The binder covers a patch of small ribosomal subunit protein bS6 from Mycoplasmatota where β-strands present methionine, isoleucine, leucine and tyrosine side chains. Charged residues and loops offering hydrogen bonds border this largely nonpolar surface. The binder is a 76-residue minibinder with three helices. All structures here are models, so every effect on binding is a prediction rather than a measurement.

Target sequence: MAKYEIMMIVDPKADVNVAFDLLKEVFGNGVKKAEKLAINELSYSINKSKHAQYVNAEVESQPELISEFVRKSNIVKAVWRQLVINLDTESGLKPTNTKKNSKKTVRKSTPKKVAAKTEE

Starting binder sequence: SNMSPAEFAREERRVMRRHGRLLRILYRNQGRSESEIRRALRMMRRRIRRNPHVMPYAIAIQFFLDMNEALARAAQ

Predicted complex (target, then binder):
């Protein structure tokens, strides 16, 4: 069970409740906050529109429901874009470091002749 | 769409604090370096400033959604 922030852009001609219904369908009581934002402008056109409806939500959920939400949101044509951010990975102190292992080489010096360049 | 310069600056600061935090969380979850995070924050702020007729909040959300779409294409 973790906390997530969800952002969606919805077709300005669609009923914005499609997004709220989707959130409720997938997360049920896990939806802790959901709102349509007071903004409606896009800085570039999406689907030939310079406007959209913005929905923001906070949910508490198991990870499997997040995958289901993403899949269902891609099917709902009125939902043009979505993003899910896991909020607990930094607060929970999860071990997100890269797993390093490797091991295998006992020789170490590589003959490098070319000067290393760092701007590339 | 017709914010005063002071209103715009206040909204930019508010958005950079809130959505900058979200961007840091997102990039750290992906294992990105602090320098990558700082560059992404600069790019977001620059996009906000290039579009003074659009609410900074909308620009930040579009910035995030653009990144998510690029990640989805790279994954499959």
């Amino acid at each position: 069970m973790a906390k997530y922030e969800i952002m969606m852009i919805v077709d300005p001609k669609a009923d914005v409740n499609v997004a709220f219904d989707l959130l409720k369908e997938v997360f049920g009581n896990g939806v802790k906050k959901a709102e349509k934002l007071a903004i409606n402008e896009l800085s570039y056109s999406i689907n030939k529109s310079k406007h959209a409806q913005y929905v923001n939500a906070e949910v508490e959920s198991q990870p499997e429901l997040i995958s289901e939400f993403v899949r269902k949101s891609n099917i709902v044509k009125a939902v043009w874009r979505q993003l899910v951010i896991n909020l607990d990975t930094e607060s929970g102190l999860k071990p997100t470091n890269t797993k390093k292992n490797s091991k295998k080489t006992v020789r170490k010096s590589t003959p490098k002749k070319v000067a290393a360049k760092t701007e590339e | 769409s017709n914010m005063s310069p002071a209103e715009f600056a206040r909204e930019e600061r508010r958005v950079m604090r809130r959505h900058g935090r979200l961007l840091r969380i997102l990039y750290r979850n992906q294992g990105r370096s602090e320098s990558e995070i700082r560059r992404a924050l600069r790019m977001m702020r620059r996009r906000i400033r290039r579009n003074p007729h659009v609410m900074p909040y909308a620009i930040a959300i579009q910035f995030f959604l653009d990144m998510n779409e690029a990640l989805a294409r790279a994954a499959q």

At the start, binder helix 3 lays I61, F64 and L65 against the strands, while its Q62 and D66 hydrogen-bond to the target loop containing S43 and Y44. Helix 1 adds contacts through L22, I25, R28 and N29. Each trial makes one or more swaps in the baseline, the best design so far, and is judged against it.

Trial 1 makes L65M in helix 3, where leucine rests against target I9, R81, Q82 and L83. The swap is computed to be strongly favorable and enters the baseline. Methionine keeps those partners and adds target M7, while binder I61 gains target I9. The longer, unbranched side chain probably follows the strand surface more closely than leucine can.

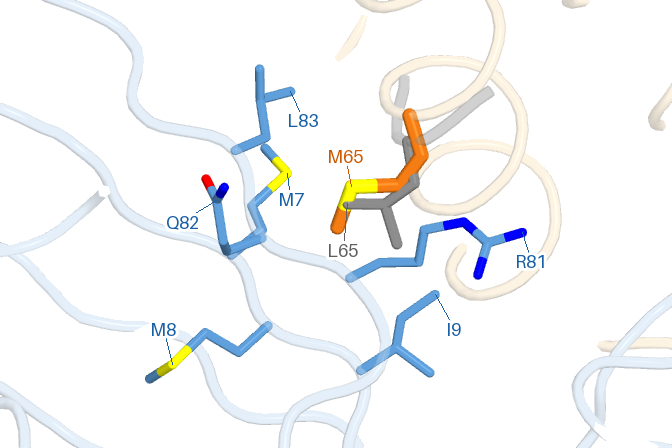
L65M beside target M7, M8, I9 and R81 to L83, with the old side chain gray, the new one orange and target residues blue. In every panel, a dashed line is a polar contact in that particular model; the text follows the consensus of the predictions, so the two can differ.

Trial 2 tests Q30Y at a helix 1 glutamine with no lasting target contact. This is computed to be unfavorable, so Q30 stays. Tyrosine finds no partner either, but the binder shifts and its A58 leaves target Y54. The effect seems indirect, with no local contact to explain it.

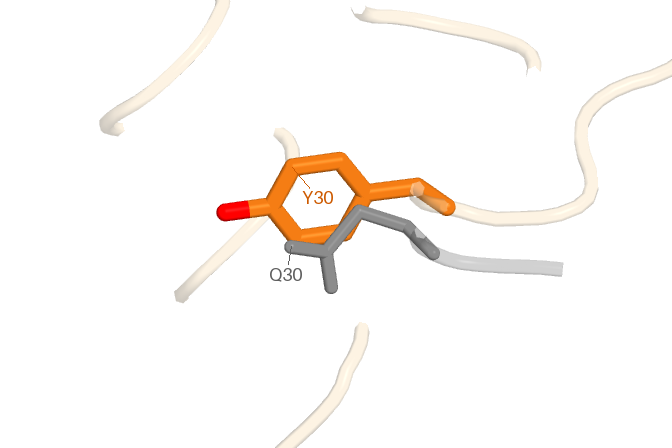
Q30Y, with no target residue near enough to show.

In trial 3, L22F replaces a helix 1 leucine that lies against target E5. The change is computed to be strongly unfavorable and is dropped. Phenylalanine meets target I85 instead, and binder R21 gains a salt bridge to target E90. However, binder N29 loses its hydrogen bond to the target N86 backbone and its packing against T89, and binder A58 parts from target Y54. The bulky ring may alter how helix 1 sits.

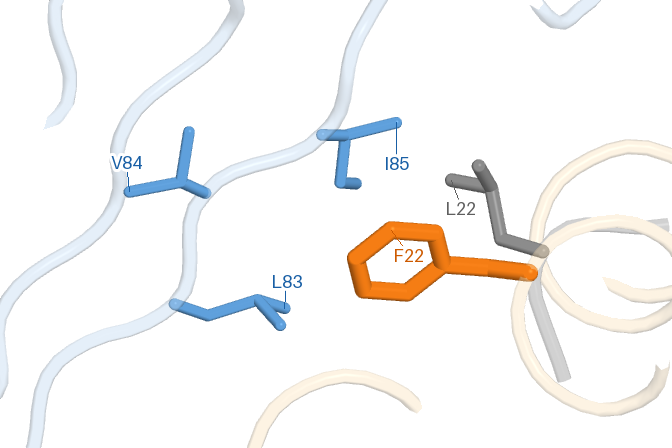
L22F near target L83, V84 and I85.

Trial 4 combines L26I/I61K. L26 in helix 1 only grazes target L83 and I85, whereas I61 in helix 3 sits against target M7, I9 and Y54. The pair is computed to be strongly unfavorable, and the baseline stands. The variant cannot be placed reliably on the target. Burying lysine's charge among nonpolar groups is the likelier cause, although the swaps are not tested separately.

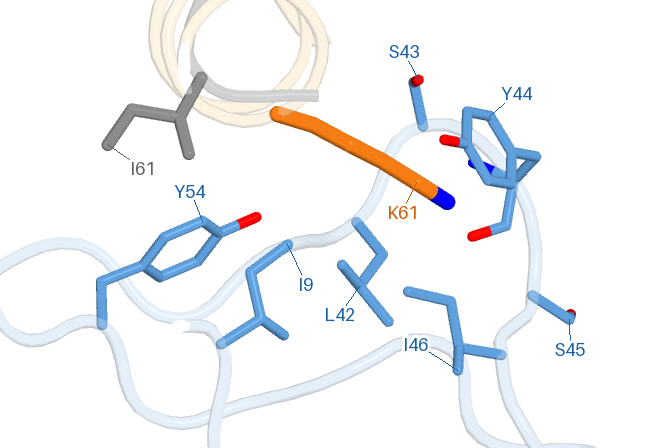
I61K overlaid on the earlier pose, among target I9, L42 to I46 and Y54.

Trial 5 makes V54A, trimming a binder loop valine that brushes target E41, L42 and S43. The result is computed to be strongly unfavorable, so valine remains. Alanine holds no persistent contact, and binder F64 loses target M7. Valine's branched side chain may help position the loop and the helix after it, which would make it more important than its light contacts suggest.

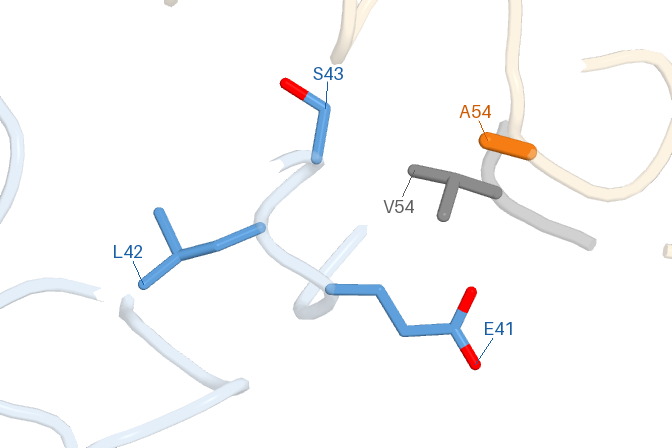
V54A facing target E41, L42 and S43.

Trial 6 pairs R28N/V54Y. In the baseline, R28 of helix 1 has no stable target partner, and V54 skims target E41 to S43. Together the swaps are computed to be strongly unfavorable, and neither is kept. Asparagine makes no steady contact. The new tyrosine presses against target L42 and S43, but binder A58 loses target Y54 and binder I61 loses target M7. A large ring here may lever helix 3 away from the strands, though R28N could contribute.

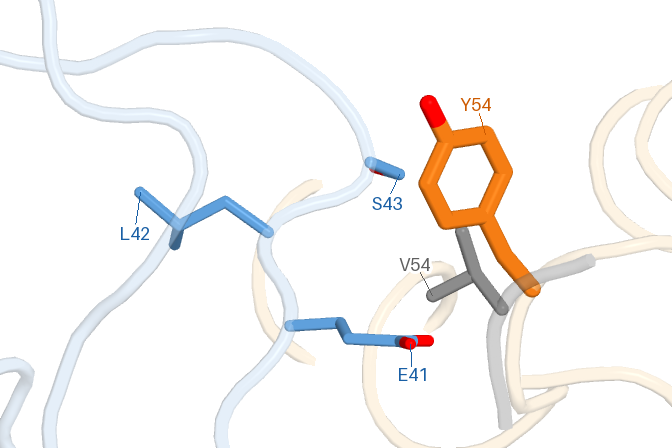
V54Y alongside target E41, L42 and S43.

Trial 7 introduces L22V/N51E, changing the leucine on target E5 and a loop asparagine at the fringe of target S43. The combination is computed to be strongly unfavorable and is set aside. No dependable pose emerges, so new contacts cannot be read. Valine is shorter than leucine and less suited to a helix, which may matter, but the added charge at binder position 51 could also be responsible.

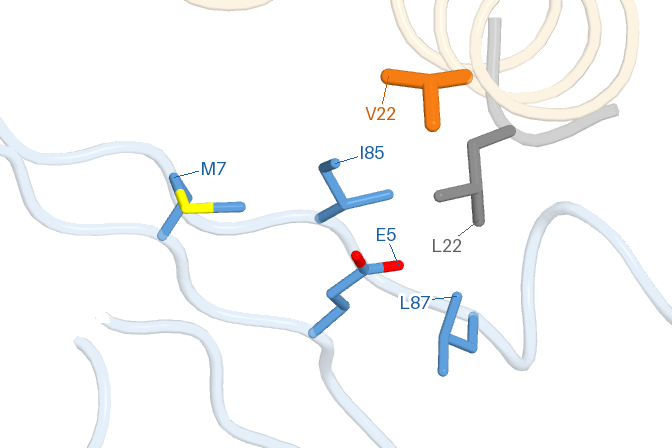
L22V with target E5, M7, I85 and L87.

In trial 8, F64M replaces a helix 3 ring that contacts target M7, L83 and I85. This swap is computed to be favorable and joins L65M in the baseline. Methionine retains only target M7, and binder A58 loses target Y54, but binder D66 gains a salt bridge to target R81. A flexible side chain may let the helix settle so that these charges meet. Touching more residues is not always an advantage.

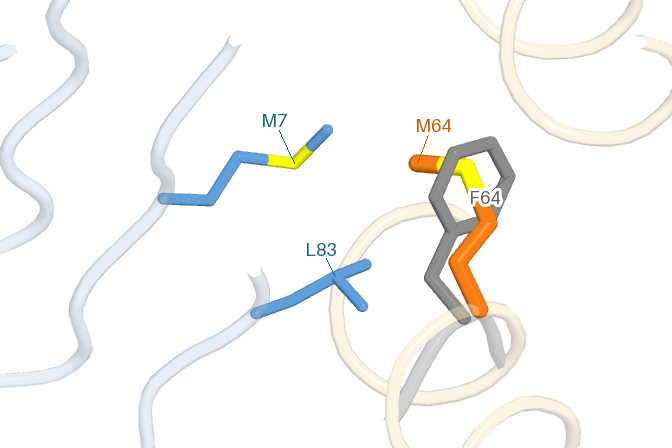
F64M next to target M7 and L83.

Trial 9 reverses a charge with R47E, at a helix 2 position lacking a steady target contact. It is computed to be about neutral, and the baseline is unchanged. The pose moves, but glutamate also stays unengaged, presumably leaving its charge little to act on.

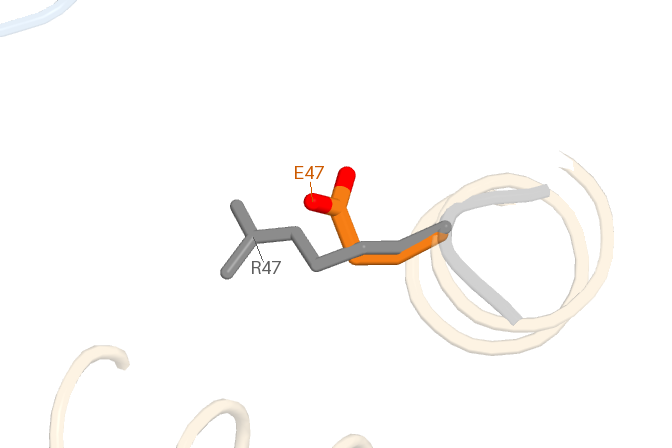
R47E, with no target residue within drawing distance.

Trial 10 applies G31W to a loop glycine that has no regular target partner. The computed effect is roughly neutral, so glycine stays. Tryptophan forms no lasting contact, although the binder shifts and its Q62 reaches target I9. A large nonpolar side chain probably offers little without a stable surface to cover.

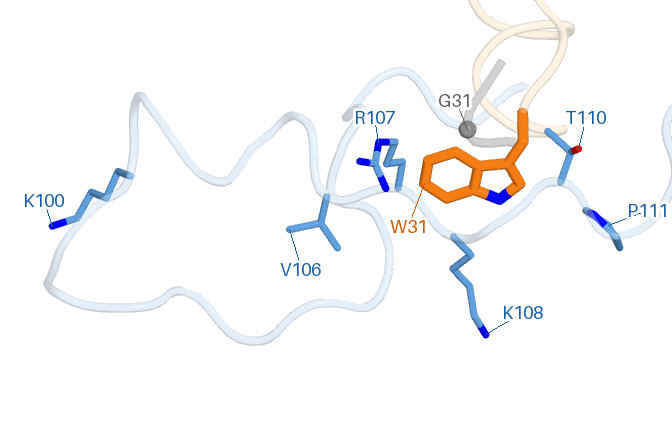
G31W with target K100, V106, R107, K108, T110 and P111.

Trial 11 makes Y27T/Q62I. Y27 in helix 1 has no settled target contact. Q62 in helix 3 nestles against target L42, S43 and Y44, hydrogen-bonding to the S43 side chain and the backbone of S43 and Y44. The pair is computed to be strongly unfavorable and is discarded. The model gives no trustworthy placement. Isoleucine's side chain cannot replace glutamine's hydrogen bonds, a plausible explanation, though Y27T may share the blame.

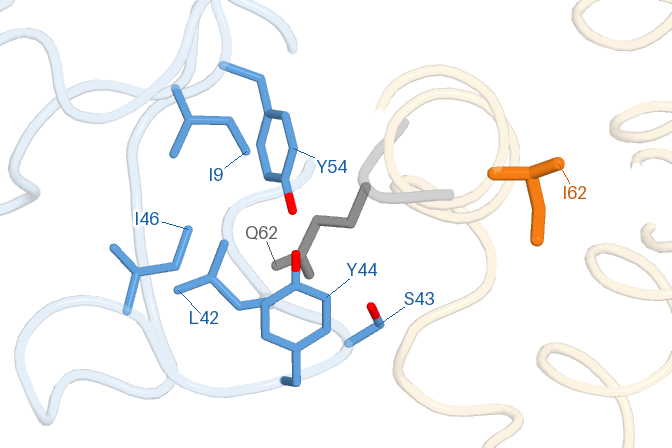
Q62I overlaid on the earlier pose, near target I9, L42, S43, Y44, I46 and Y54.

Trial 12 alters helix 3 with Y57E/I59V, where tyrosine covers target L37 and I39 and isoleucine meets target S43. These swaps are computed to be favorable, and both pass into the baseline. Glutamate keeps target I39, valine only grazes S43, and a shift in pose returns binder A58 to target Y54. Less bulk at this end of the helix may allow a closer fit, but neither swap can be credited alone.

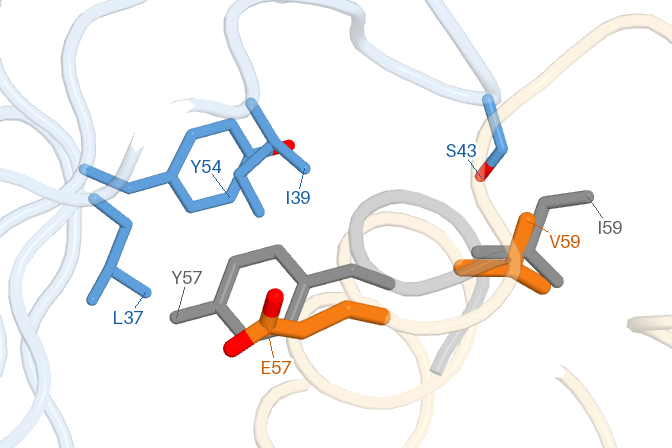
Y57E/I59V among target L37, I39, S43 and Y54.

Trial 13 tests R38P/V54I. R38 in helix 2 has no consistent target contact, while binder V54 now leans on target S43. The outcome is computed to be about neutral, and neither swap is adopted. Proline stays unengaged, and isoleucine touches target E41 and S43. As the pose moves, binder I25 and N29 pack against target L87 and N86, respectively. Isoleucine probably resembles valine enough to serve, although opposing effects of the swaps could cancel.

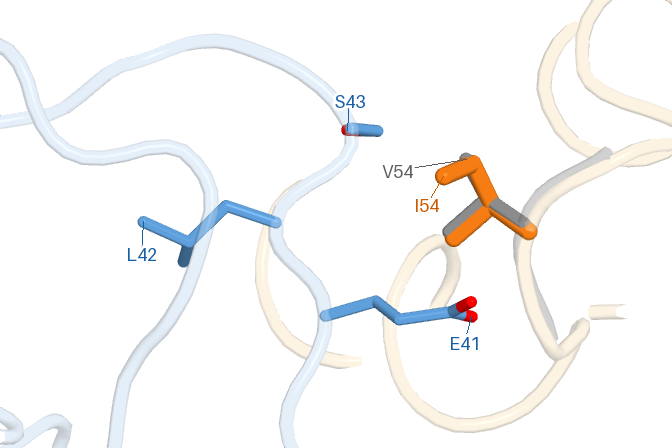
V54I beside target E41, L42 and S43.

In trial 14, E34L replaces a helix 2 glutamate without a stable partner on the target. It is computed to be essentially neutral, leaving the baseline as it is. Leucine gains no contact, so its nonpolar surface likely goes unused.

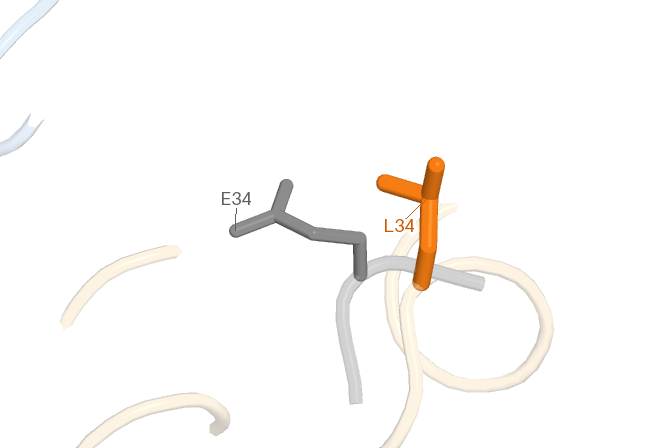
E34L, with no target residue close enough to appear.

Trial 15 makes D66P in helix 3. The aspartate packs against and hydrogen-bonds to target Y44, and forms a salt bridge with target R81. The swap is computed to be unfavorable, so D66 is retained. Proline merely brushes Y44. The shifted binder gains some contacts, including its L26 with target L83, but loses others, including the hydrogen bond from its N29 to target T89. Both the missing carboxylate and proline's tendency to distort helices may contribute.

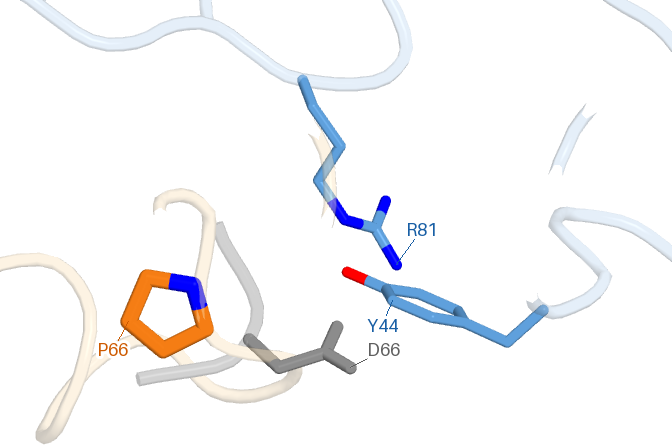
D66P near target Y44 and R81.

Trial 16 combines H19M/V59T. H19 in helix 1 has no sustained target contact, and V59 lightly touches target S43. The pair is computed to be about neutral and is not carried forward. In a shifted pose, threonine meets target S43 and binder V54 reaches target L42. The new methionine contacts target M7, while binder M64 trades M7 for target L83. Packing seems to be redistributed with little net gain.

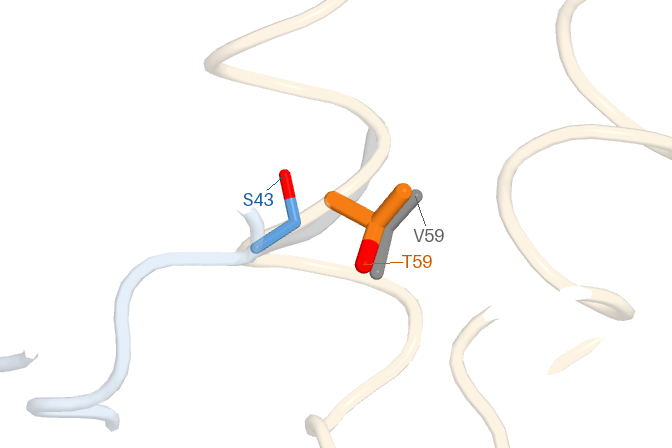
V59T next to target S43.

Trial 17 places N68M in helix 3, where asparagine lies against target L83. The change is computed to be roughly neutral, and N68 stays. Methionine contacts the same leucine, while a shift brings binder I25 to target L87. Either side chain apparently provides adequate packing here.

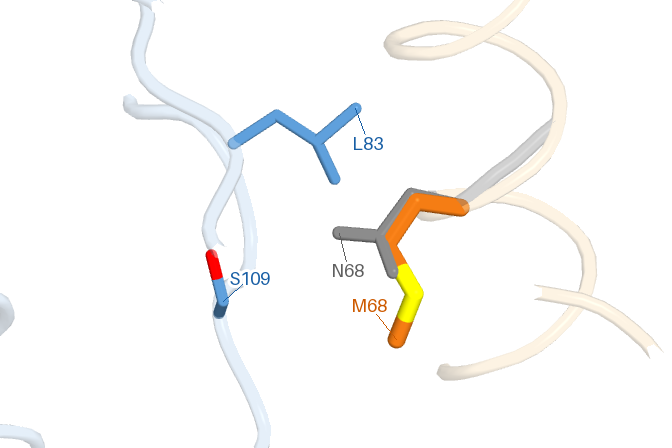
N68M with target L83 and S109.

Trial 18 changes helix 1 with I25L/N29Y. I25 rests on target I85, and N29 hydrogen-bonds to target T89 and the N86 backbone. The computed result is about neutral, so the baseline holds. In the shifted pose, leucine spans target I85, L87 and E90, and tyrosine lies against N86 without the former hydrogen bonds. Broader packing may offset the lost polar interactions.

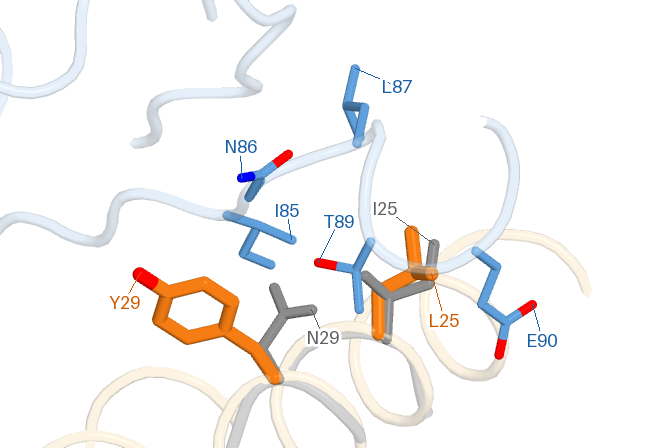
I25L/N29Y among target I85, N86, L87, T89 and E90.

The best design overall is the trial 12 variant, carrying Y57E/I59V/F64M/L65M. Relative to the start, this set of swaps is computed to be strongly favorable, and the interface is modeled with confidence.

Final binder sequence: SNMSPAEFAREERRVMRRHGRLLRILYRNQGRSESEIRRALRMMRRRIRRNPHVMPEAVAIQFMMDMNEALARAAQ

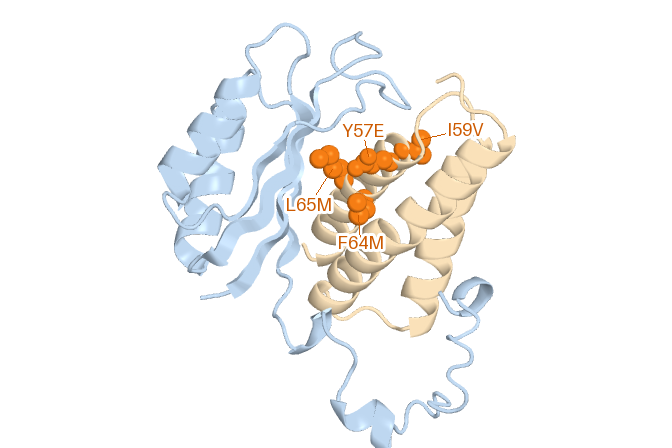
The whole final complex, with the target pale blue, the binder pale orange and side chains that differ from the start as orange spheres.

The predictions favor a binder whose helix 3 covers the target's strands with adaptable nonpolar side chains. Methionine at position 65 spans target M7 to I9 and R81 to L83, methionine at 64 meets target M7, and isoleucine at 61 sits on target M7 and Y54. Polar groups secure the edge: binder Q62 hydrogen-bonds to target S43 and Y44, binder D66 bonds to target Y44, and binder D66 and E69 pair with target R81.

Around that center, the models prefer moderate size on the binder: leucine at 22, valine or perhaps isoleucine at 54, and glutamate at 57 together with valine at 59. They disfavor phenylalanine at 22, tyrosine at 30, alanine at 54 and proline at 66. Paired swaps also suggest avoiding a large ring at 54, a charge at 61 and a nonpolar replacement at 62. Changes at binder positions with no steady target contact bring no predicted gain.